Side-chain requirements for antibody recognition of a NifU domain

A protein surface that mixes charged side chains, exposed backbone and small nonpolar patches poses a problem of compensation, because every polar group that a binder strips of water needs a replacement partner. Such a site was examined here on the NIF system FeS cluster assembly NifU N-terminal domain-containing protein from Sphingomonadales, with an antibody Fv as the binder. All structures and binding effects described here were computed, and none was measured.

Target sequence: MSNALYNDAILRLATDNPIDERLPNPQGTSEKRSPICGSRVTVDVNLGAAGRVSEAGMLVRACALGQASSSLLAGNIIGRTPEELAVARDALTGWLARTGELPDWPGLDVLAPALDYHARHASIRLAFEAAAEAAANAQAQTKTGD

Starting Fv: VH: QVQLQESGPGLVKPSETLSLTCTVSGFSLEDGDLHWVRQAPGKGLEWLGVIIGGEYTLYNTPFTSRLTISVDTSKNQFSLKLSSVTAADTAVYYCARVHNMDSYHWGQGTLVTVSS VL: EIVLTQSPDFQSVTPKEKVTITCRASQSVRKRLHWYQQKPDQSPKLLIKHTSELQSGIPSRFSGSGSGTDFTLTINSLEAEDAATYYCQQLMLIASTFGQGTKLEIK

The two are predicted to dock like this:
Amino acid sequence: MSNALYNDAILRLATDNPIDERLPNPQGTSEKRSPICGSRVTVDVNLGAAGRVSEAGMLVRACALGQASSSLLAGNIIGRTPEELAVARDALTGWLARTGELPDWPGLDVLAPALDYHARHASIRLAFEAAAEAAANAQAQTKTGD
Amino acid sequence: QVQLQESGPGLVKPSETLSLTCTVSGFSLEDGDLHWVRQAPGKGLEWLGVIIGGEYTLYNTPFTSRLTISVDTSKNQFSLKLSSVTAADTAVYYCARVHNMDSYHWGQGTLVTVSS
Amino acid sequence: EIVLTQSPDFQSVTPKEKVTITCRASQSVRKRLHWYQQKPDQSPKLLIKHTSELQSGIPSRFSGSGSGTDFTLTINSLEAEDAATYYCQQLMLIASTFGQGTKLEIK
């Protein structure tokens, strides 16, 4: 069995998150927590006029794998729709459960060493779960608030 | 309850290997990042190294040739070995755990004196 | 390696005064900076984590601020029991480092 769950690529991602602050009054926000290990990730989202993410904020308190997953989300969240984020969340869930293919979200293949470490999967999902919910919340608010 | 306790000999002769263990409870050794820190008498805190996930190690640059950090899951312990010690290695040694990139949960510390 | 430089190294202070200790990082540590108090013959005690999160049981006269490379620990009305050495620590992910310490003494 692989002994290299943590490697240089995962650890580099964990420290290189391009989003390092919360948004100050976001249109949508969500915090997700792992029930097992206490990891938590908050994602803030503002949508632009076309309904695509124009700004994002994050606060991440998670293990290195959760940090790396958050960085992968952060690197590609700008320009996504709430629906695309929901698809990415579900694709990641299926891939980790071995019921779906590698998602086409850039860079997620770096996390392949974690596939056999089921206790880590919840931490890996948190950022994508929070982003999908934050974007959906922002979408609902912009429709009702103008 | 997360608990960490350092143990080992309080006196080590120069040129020998300093060997310490940290006995843990309240968490799995693979769960979190496990650190060693020391403080020489009258001096500041000095980070020595970390083991992540029970397998990935990183050592502070001055110690890379002398320091080994490892785990023993059968004993719920992780350990520090520092070879070729001198009086400059006299210090209080602390083990510590980081969970989810939060802050240190410290052990109580143990004094090791290097003297002939 | 990220170097943390504290200022001042030493300060003699009068009770009730406001005390400010700074910590400067050689590169950004975002908000992953922690403050410790250490009294003689004791282990370090965590005061503030993640720049500004005051720990349970720590008096409200202690506060922290900053981000990136510049951080401040403030004691708003010094008490005699605050005489100690104070350390900042960065804990970005893998390697940690500590500032050299700031010793506060009562005049």

Each variant was compared with the incumbent, the best design up to that point. Antibody residues are marked heavy or light and numbered sequentially along each chain; residues without a chain name belong to the target.

(1) The edit heavy p.Asn100Ser shortened a CDR-H3 residue that hydrogen-bonded to Ser39 and the backbone of Cys37, Ala62 and Cys63, and also lay against Arg61. It was predicted to be deleterious. The variant could not be placed reliably on the target. Serine probably lacked the reach of the amide and its arrangement of donor and acceptor groups.

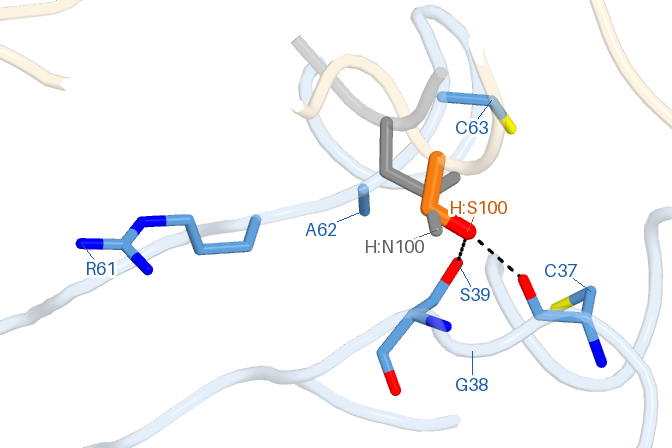
Heavy p.Asn100Ser is shown beside Cys37, Ser39, Ala62 and Cys63, with the old side chain gray, the new one orange and target residues blue. Each close-up shows one of several predicted models, with close polar atoms joined by dashes; the discussion ignores those that don't recur across predictions.

(2) In CDR-H1, heavy p.Asp31Gln replaced a carboxylate that formed a salt bridge with Arg120. Predicted affinity was lower. No dependable model of the complex emerged, but a neutral amide would plausibly be a poorer partner for the arginine.

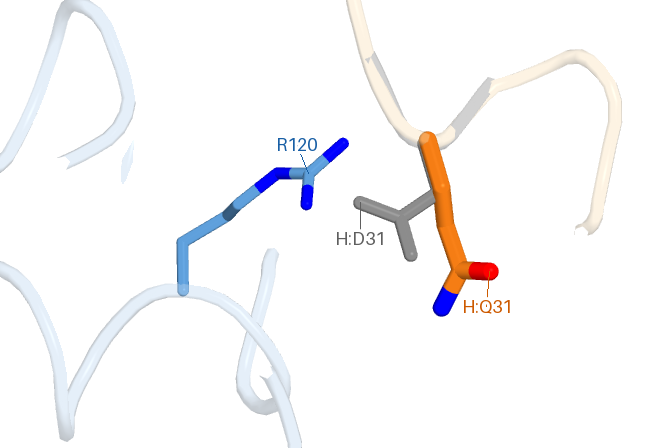
Heavy p.Asp31Gln is overlaid on the incumbent's pose near Arg120.

(3) Heavy p.Asp31Lys, p.Gly53Gln and p.Tyr56His were combined with light p.Glu53Arg. Heavy Asp31 and light Glu53 had paired with Arg120 and Arg61, respectively; heavy Gly53 had grazed Tyr6, and heavy Tyr56 had hydrogen-bonded to Asp8 while resting on Leu11. The variant underperformed in silico, leaving the starting design as incumbent. Its binding geometry was uncertain. Positive charges facing the target's arginines were a likely liability, although their effect was not isolated.

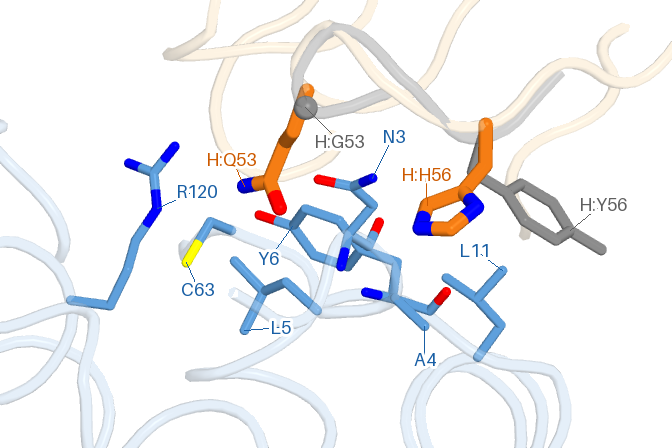
Heavy p.Tyr56His and p.Gly53Gln are overlaid on the incumbent's pose near Tyr6, Leu11 and Arg120.

(4) Heavy p.Asp102Glu lengthened a CDR-H3 side chain that had no persistent contact with the target. The edit was predicted to be beneficial and was carried forward. The glutamate formed a salt bridge with Arg40, suggesting that the extra methylene brought the charge within reach. Elsewhere, heavy Glu55 lost its hydrogen bond to the Leu5 backbone.

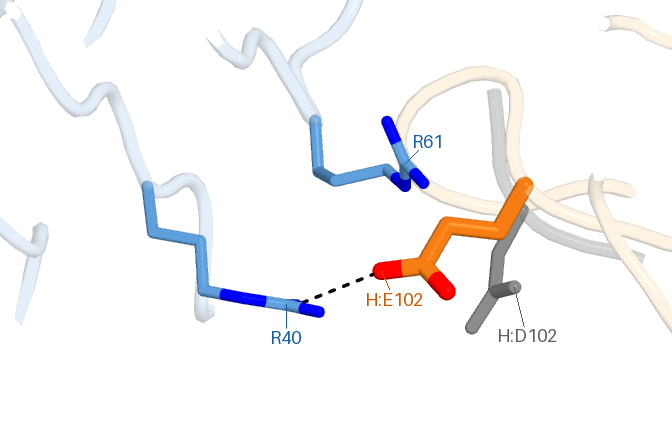
Heavy p.Asp102Glu is shown with Arg40 and Arg61.

(5) Heavy p.Glu55Gly removed a side chain lying against Asn3, while light p.Met92Ser shortened one that only brushed Thr15. Predicted affinity was much higher, and this variant became the incumbent. Neither new residue held a steady contact, and light Arg32 lost its hydrogen bond to Gln67, so the contacts did not explain the gain. Nor could it be assigned to either edit alone.

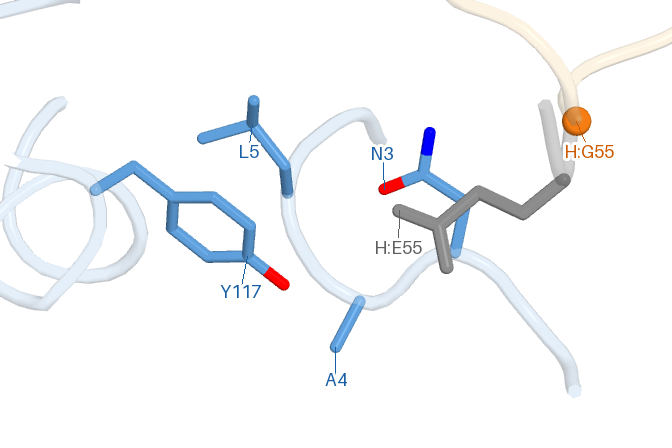
Heavy p.Glu55Gly is shown with Asn3, Ala4, Leu5 and Tyr117.

(6) The next variant carried heavy p.Gly53Phe, p.Tyr56Thr, p.Asn100Gln and p.Glu102Tyr. In CDR-H2, the glycine backbone had bonded to Asn3, and the tyrosine had engaged Tyr6, Asn7, Asp8 and Leu11. In CDR-H3, the asparagine had linked the segments around Cys37 and Cys63, and the glutamate had paired with Arg40 and Arg61. The combination was predicted to be strongly deleterious. It yielded no trustworthy pose, perhaps because both loops lost well-placed polar groups together.

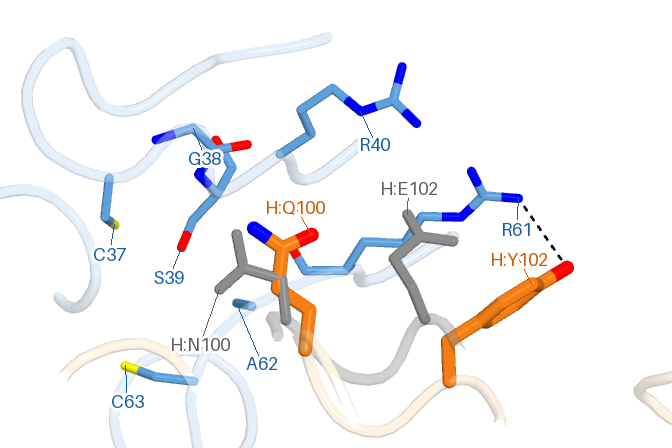
Heavy p.Asn100Gln and p.Glu102Tyr are shown with Cys37, Ser39, Arg40, Arg61 and Cys63.

(7) Light p.His50Tyr enlarged a CDR-L2 ring that lay against Arg61 and hydrogen-bonded to it. The variant underperformed in silico by a wide margin. Tyrosine still touched Arg61, but without the hydrogen bond. Heavy Glu102 also lost its salt bridge to Arg61, and heavy Asn100 lost its contact with Arg61 and its backbone bond to Ala62. The larger ring may have displaced an arginine on which both chains depended.

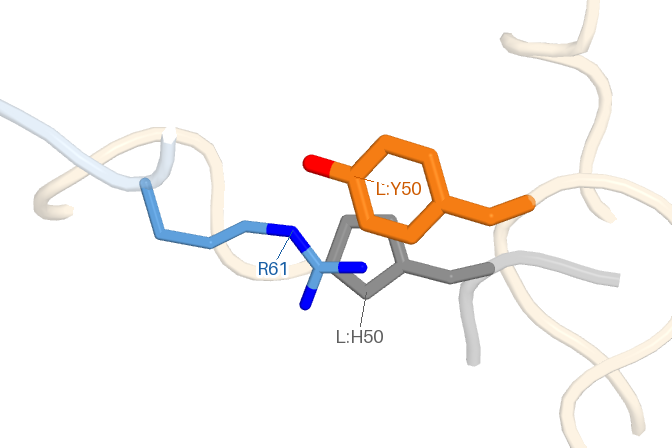
Light p.His50Tyr is shown beside Arg61.

(8) Heavy p.Tyr56Ile and p.Asn100Ile accompanied light p.Arg30Asp and p.His50Tyr. The heavy residues had bonded to Asp8 and the cysteine-bearing segments, respectively. Light Arg30 had engaged Asp20 and the Asn17 backbone, and light His50 had held Arg61. Predicted affinity was far lower, and the new contacts could not be established. Isoleucine offers no side-chain hydrogen bonds and the aspartate may have repelled Asp20, while light p.His50Tyr had already been unfavorable alone.

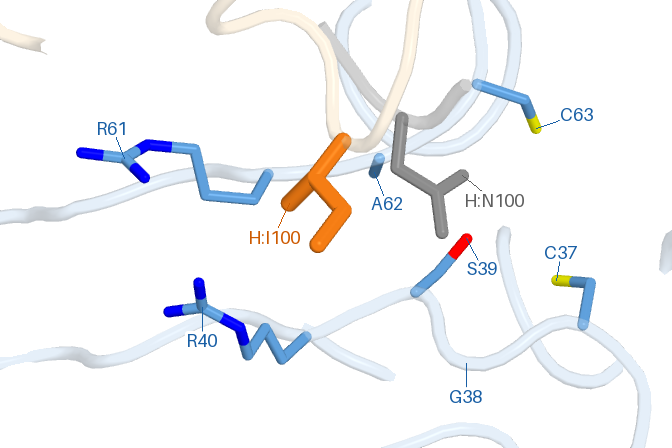
Heavy p.Asn100Ile is overlaid on the incumbent's pose near Cys37, Ser39, Ala62 and Cys63.

(9) Heavy p.Asn100Leu and p.Glu102Asp altered the residues bonded to the cysteine-bearing segments and to Arg40 and Arg61. With them came light p.Arg30Leu, at the partner of Asn17 and Asp20, and light p.Leu93Phe, at a contact with Leu11 and Ala64. The set was predicted to be markedly deleterious. Heavy Leu100 lay against Ser39, Ala62 and Cys63, light Leu30 against Asp20, and light Phe93 against Ala64, whereas heavy Asp102 made no lasting contact. Nonpolar contact apparently failed to compensate for the lost hydrogen bonds and salt bridges.

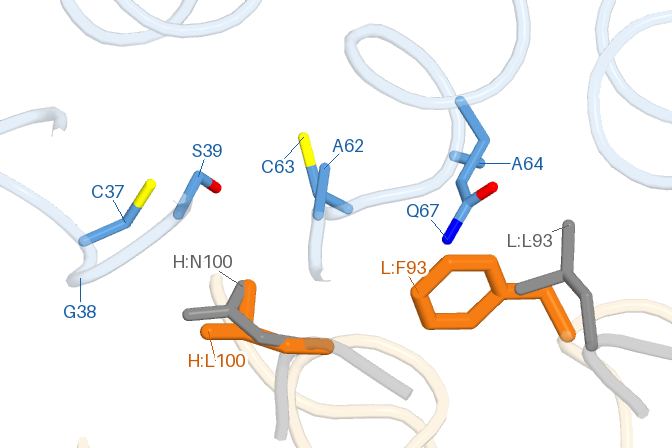
Heavy p.Asn100Leu and light p.Leu93Phe are shown with Ser39, Ala62, Cys63 and Ala64.

(10) Heavy p.Gly53Glu and p.Gly55Arg were introduced with light p.Thr51Ala and p.Ser92Asp. Of the old residues, only heavy Gly53 had a steady contact, through its backbone to Asn3. The variant outperformed the incumbent in silico and replaced it. Heavy Glu53 paired with Arg120 and hydrogen-bonded to Tyr6 and the Ala64 backbone. Heavy Arg55 lay along Leu5, Tyr6 and Tyr117, bonding to the last. The edited light residues made no stable contacts, although light Arg32 gained a bond to the Thr15 backbone. The enlarged CDR-H2 interface offered a plausible explanation, but no edit was tested separately.

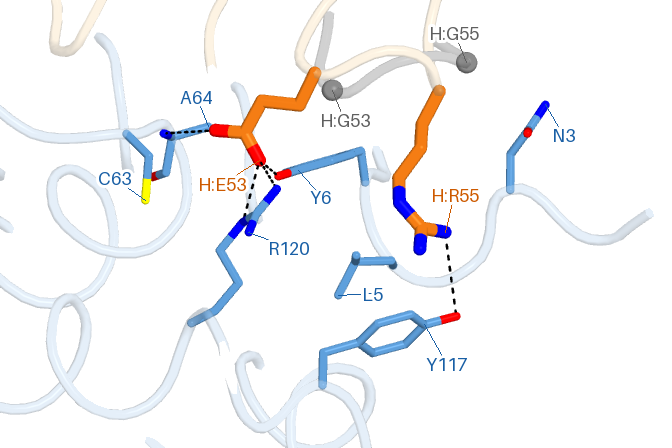
Heavy p.Gly53Glu and p.Gly55Arg are shown with Leu5, Tyr6, Ala64, Tyr117 and Arg120.

(11) Light p.Leu91Glu placed a charge at a CDR-L3 position with no sustained target contact. Predicted affinity was higher, and the edit was retained. The glutamate did not engage the target either, but light Arg30 gained a salt bridge to Asp16, light Asp92 met Thr15, and light Ile94 met Arg12. Hydrogen bonds were lost from heavy His99 to Cys37 and from heavy Asn100 to Gly38 and Ser39. The effect was presumably indirect, perhaps a shift in how the Fv sat.

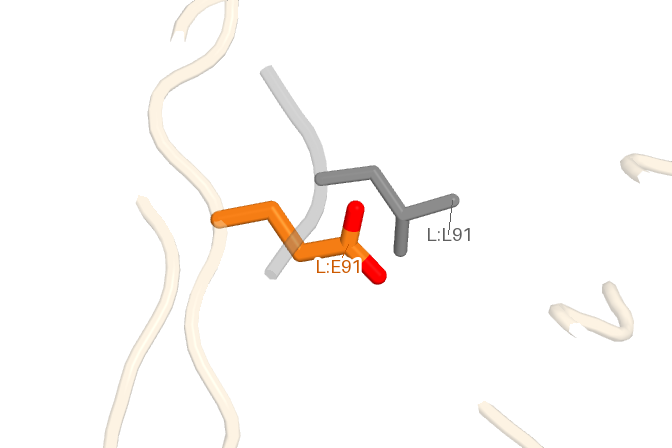
Light p.Leu91Glu is shown with no target residue near enough to be drawn.

(12) Heavy p.Arg55Tyr and p.Tyr56Trp were joined by light p.Arg32His and p.Leu93Ala. Between them, the heavy residues had contacted Asn3, Leu5, Tyr6, Asp8, Leu11 and Tyr117. Light Arg32 had bonded to Gln67 and the backbone of Ala14 and Thr15, and light Leu93 had touched Leu11, Thr15 and Ala64. In silico, the variant underperformed severely, and its placement was unresolved. Added bulk in the heavy chain and reduced reach in the light chain could both have contributed.

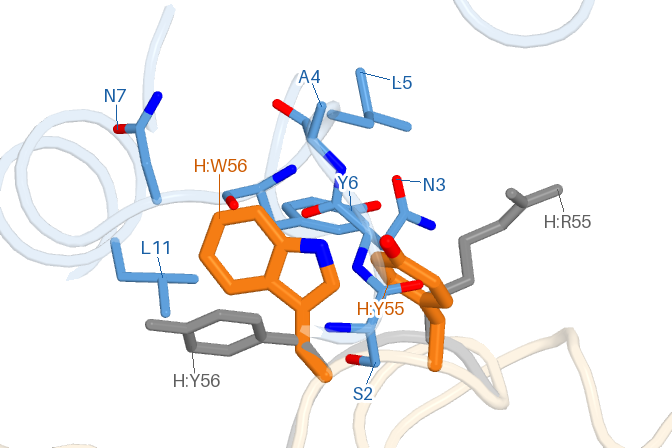
Heavy p.Tyr56Trp and p.Arg55Tyr are overlaid on the incumbent's pose near Asn3, Leu5, Tyr6 and Leu11.

(13) Heavy p.Glu53Thr, p.Arg55Ile and p.Tyr56Arg changed the CDR-H2 residues contacting the target's N-terminal segment, Tyr117 and Arg120, while light p.Lys31Tyr replaced a lysine that touched Asp20 and paired with Glu21. Together they were predicted to be deleterious. Heavy Thr53 scarcely reached Arg120, heavy Ile55 bonded through its backbone to Asn7, and heavy Arg56 paired with Asp8 while resting on Leu11. Light Tyr31 touched Asp20 and hydrogen-bonded to Glu21; light Arg30 gained a salt bridge to Asp20, and light Ile94 left Arg12. The new ion pairs seemingly did not offset the lost salt bridges and the lost packing around Tyr6.

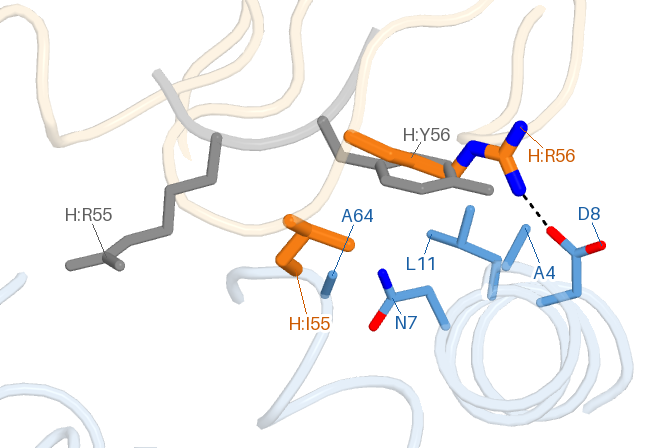
Heavy p.Arg55Ile and p.Tyr56Arg are shown near Asn7, Asp8 and Leu11, with the incumbent overlaid on the variant's pose.

(14) Heavy p.Glu30Ser removed a CDR-H1 charge in only marginal contact with Arg120. The edit was predicted to be roughly neutral and was not adopted. Serine bonded to Arg120 through its backbone, as the glutamate had in the starting design, suggesting that the side chain mattered little.

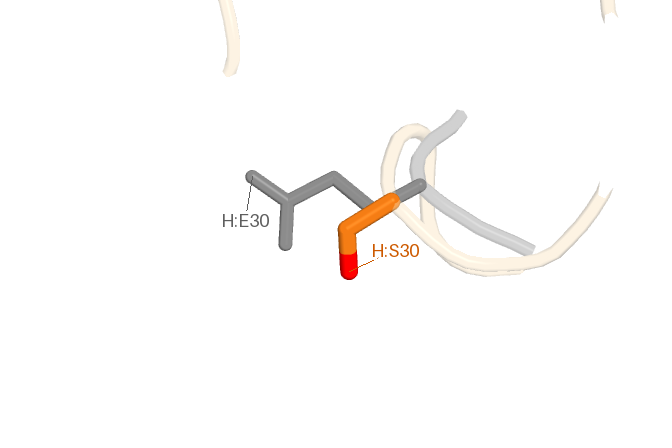
Heavy p.Glu30Ser is shown without target residues, none being close enough to draw.

(15) Heavy p.Glu53Asn, p.Tyr56Phe and p.Asn100Met were combined with light p.Ile94Leu. The glutamate had engaged Tyr6 and Arg120; the tyrosine, Tyr6, Asp8 and Leu11; the asparagine, the backbone of Cys37, Ala62 and Cys63; and the isoleucine, Leu11, Arg12 and Thr15. Predicted affinity was much lower, and no reliable complex was obtained. Although sizes changed little, the heavy edits removed a charge, a hydroxyl and an amide from their partners, a likely collective cause.

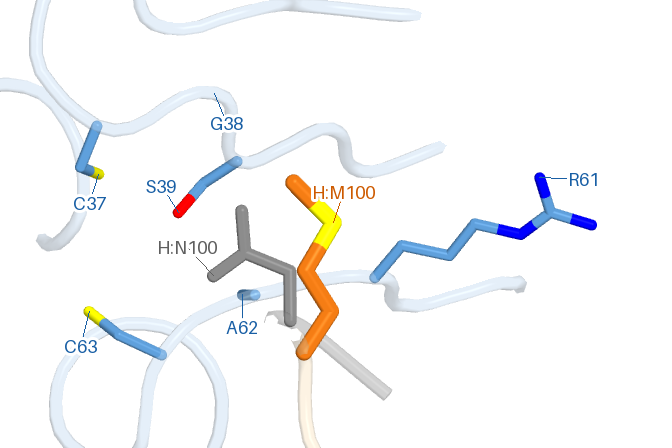
Heavy p.Asn100Met is shown with Cys37, Ser39, Ala62 and Cys63.

The best design overall was variant 11, which far outperformed the start in silico and had a confidently modelled interface. Its net edits were heavy p.Gly53Glu, p.Glu55Arg and p.Asp102Glu, and light p.Thr51Ala, p.Leu91Glu and p.Met92Asp.

Final Fv: VH: QVQLQESGPGLVKPSETLSLTCTVSGFSLEDGDLHWVRQAPGKGLEWLGVIIEGRYTLYNTPFTSRLTISVDTSKNQFSLKLSSVTAADTAVYYCARVHNMESYHWGQGTLVTVSS VL: EIVLTQSPDFQSVTPKEKVTITCRASQSVRKRLHWYQQKPDQSPKLLIKHASELQSGIPSRFSGSGSGTDFTLTINSLEAEDAATYYCQQEDLIASTFGQGTKLEIK

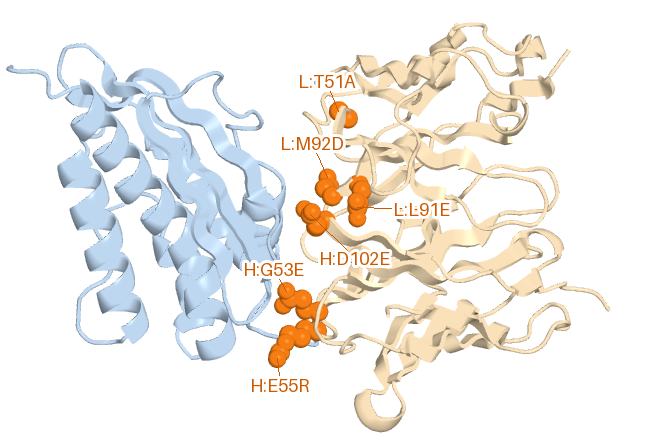
The final complex is shown with the target pale blue, the binder pale orange and side chains that differ from the start as orange spheres.

Taken together, the predictions favored acidic side chains that reached the target's arginines: heavy Glu102 at Arg40, light Glu53 at Arg61, and heavy Asp31 or Glu53 at Arg120. They also favored asparagine at heavy 100, against the backbone of Cys37 and Cys63, and histidine over tyrosine at light 50. Single edits supported the choices at heavy 31, 100 and 102 and light 50, along with an apparently indirect benefit from light Glu91.

The remaining preferences rested on modelled contacts and combined edits. Heavy Arg55 and Tyr56 covered the target's N-terminal segment, nonpolar heavy Ile52 and light Leu93 and Ile94 gathered around Leu11, and basic light residues 30 to 32 met Asp16, Glu21 and the backbone near Thr15. The predictions generally disfavored variants that brought like charges together, enlarged the ring beside Arg61, or exchanged a well-placed polar group for nonpolar bulk.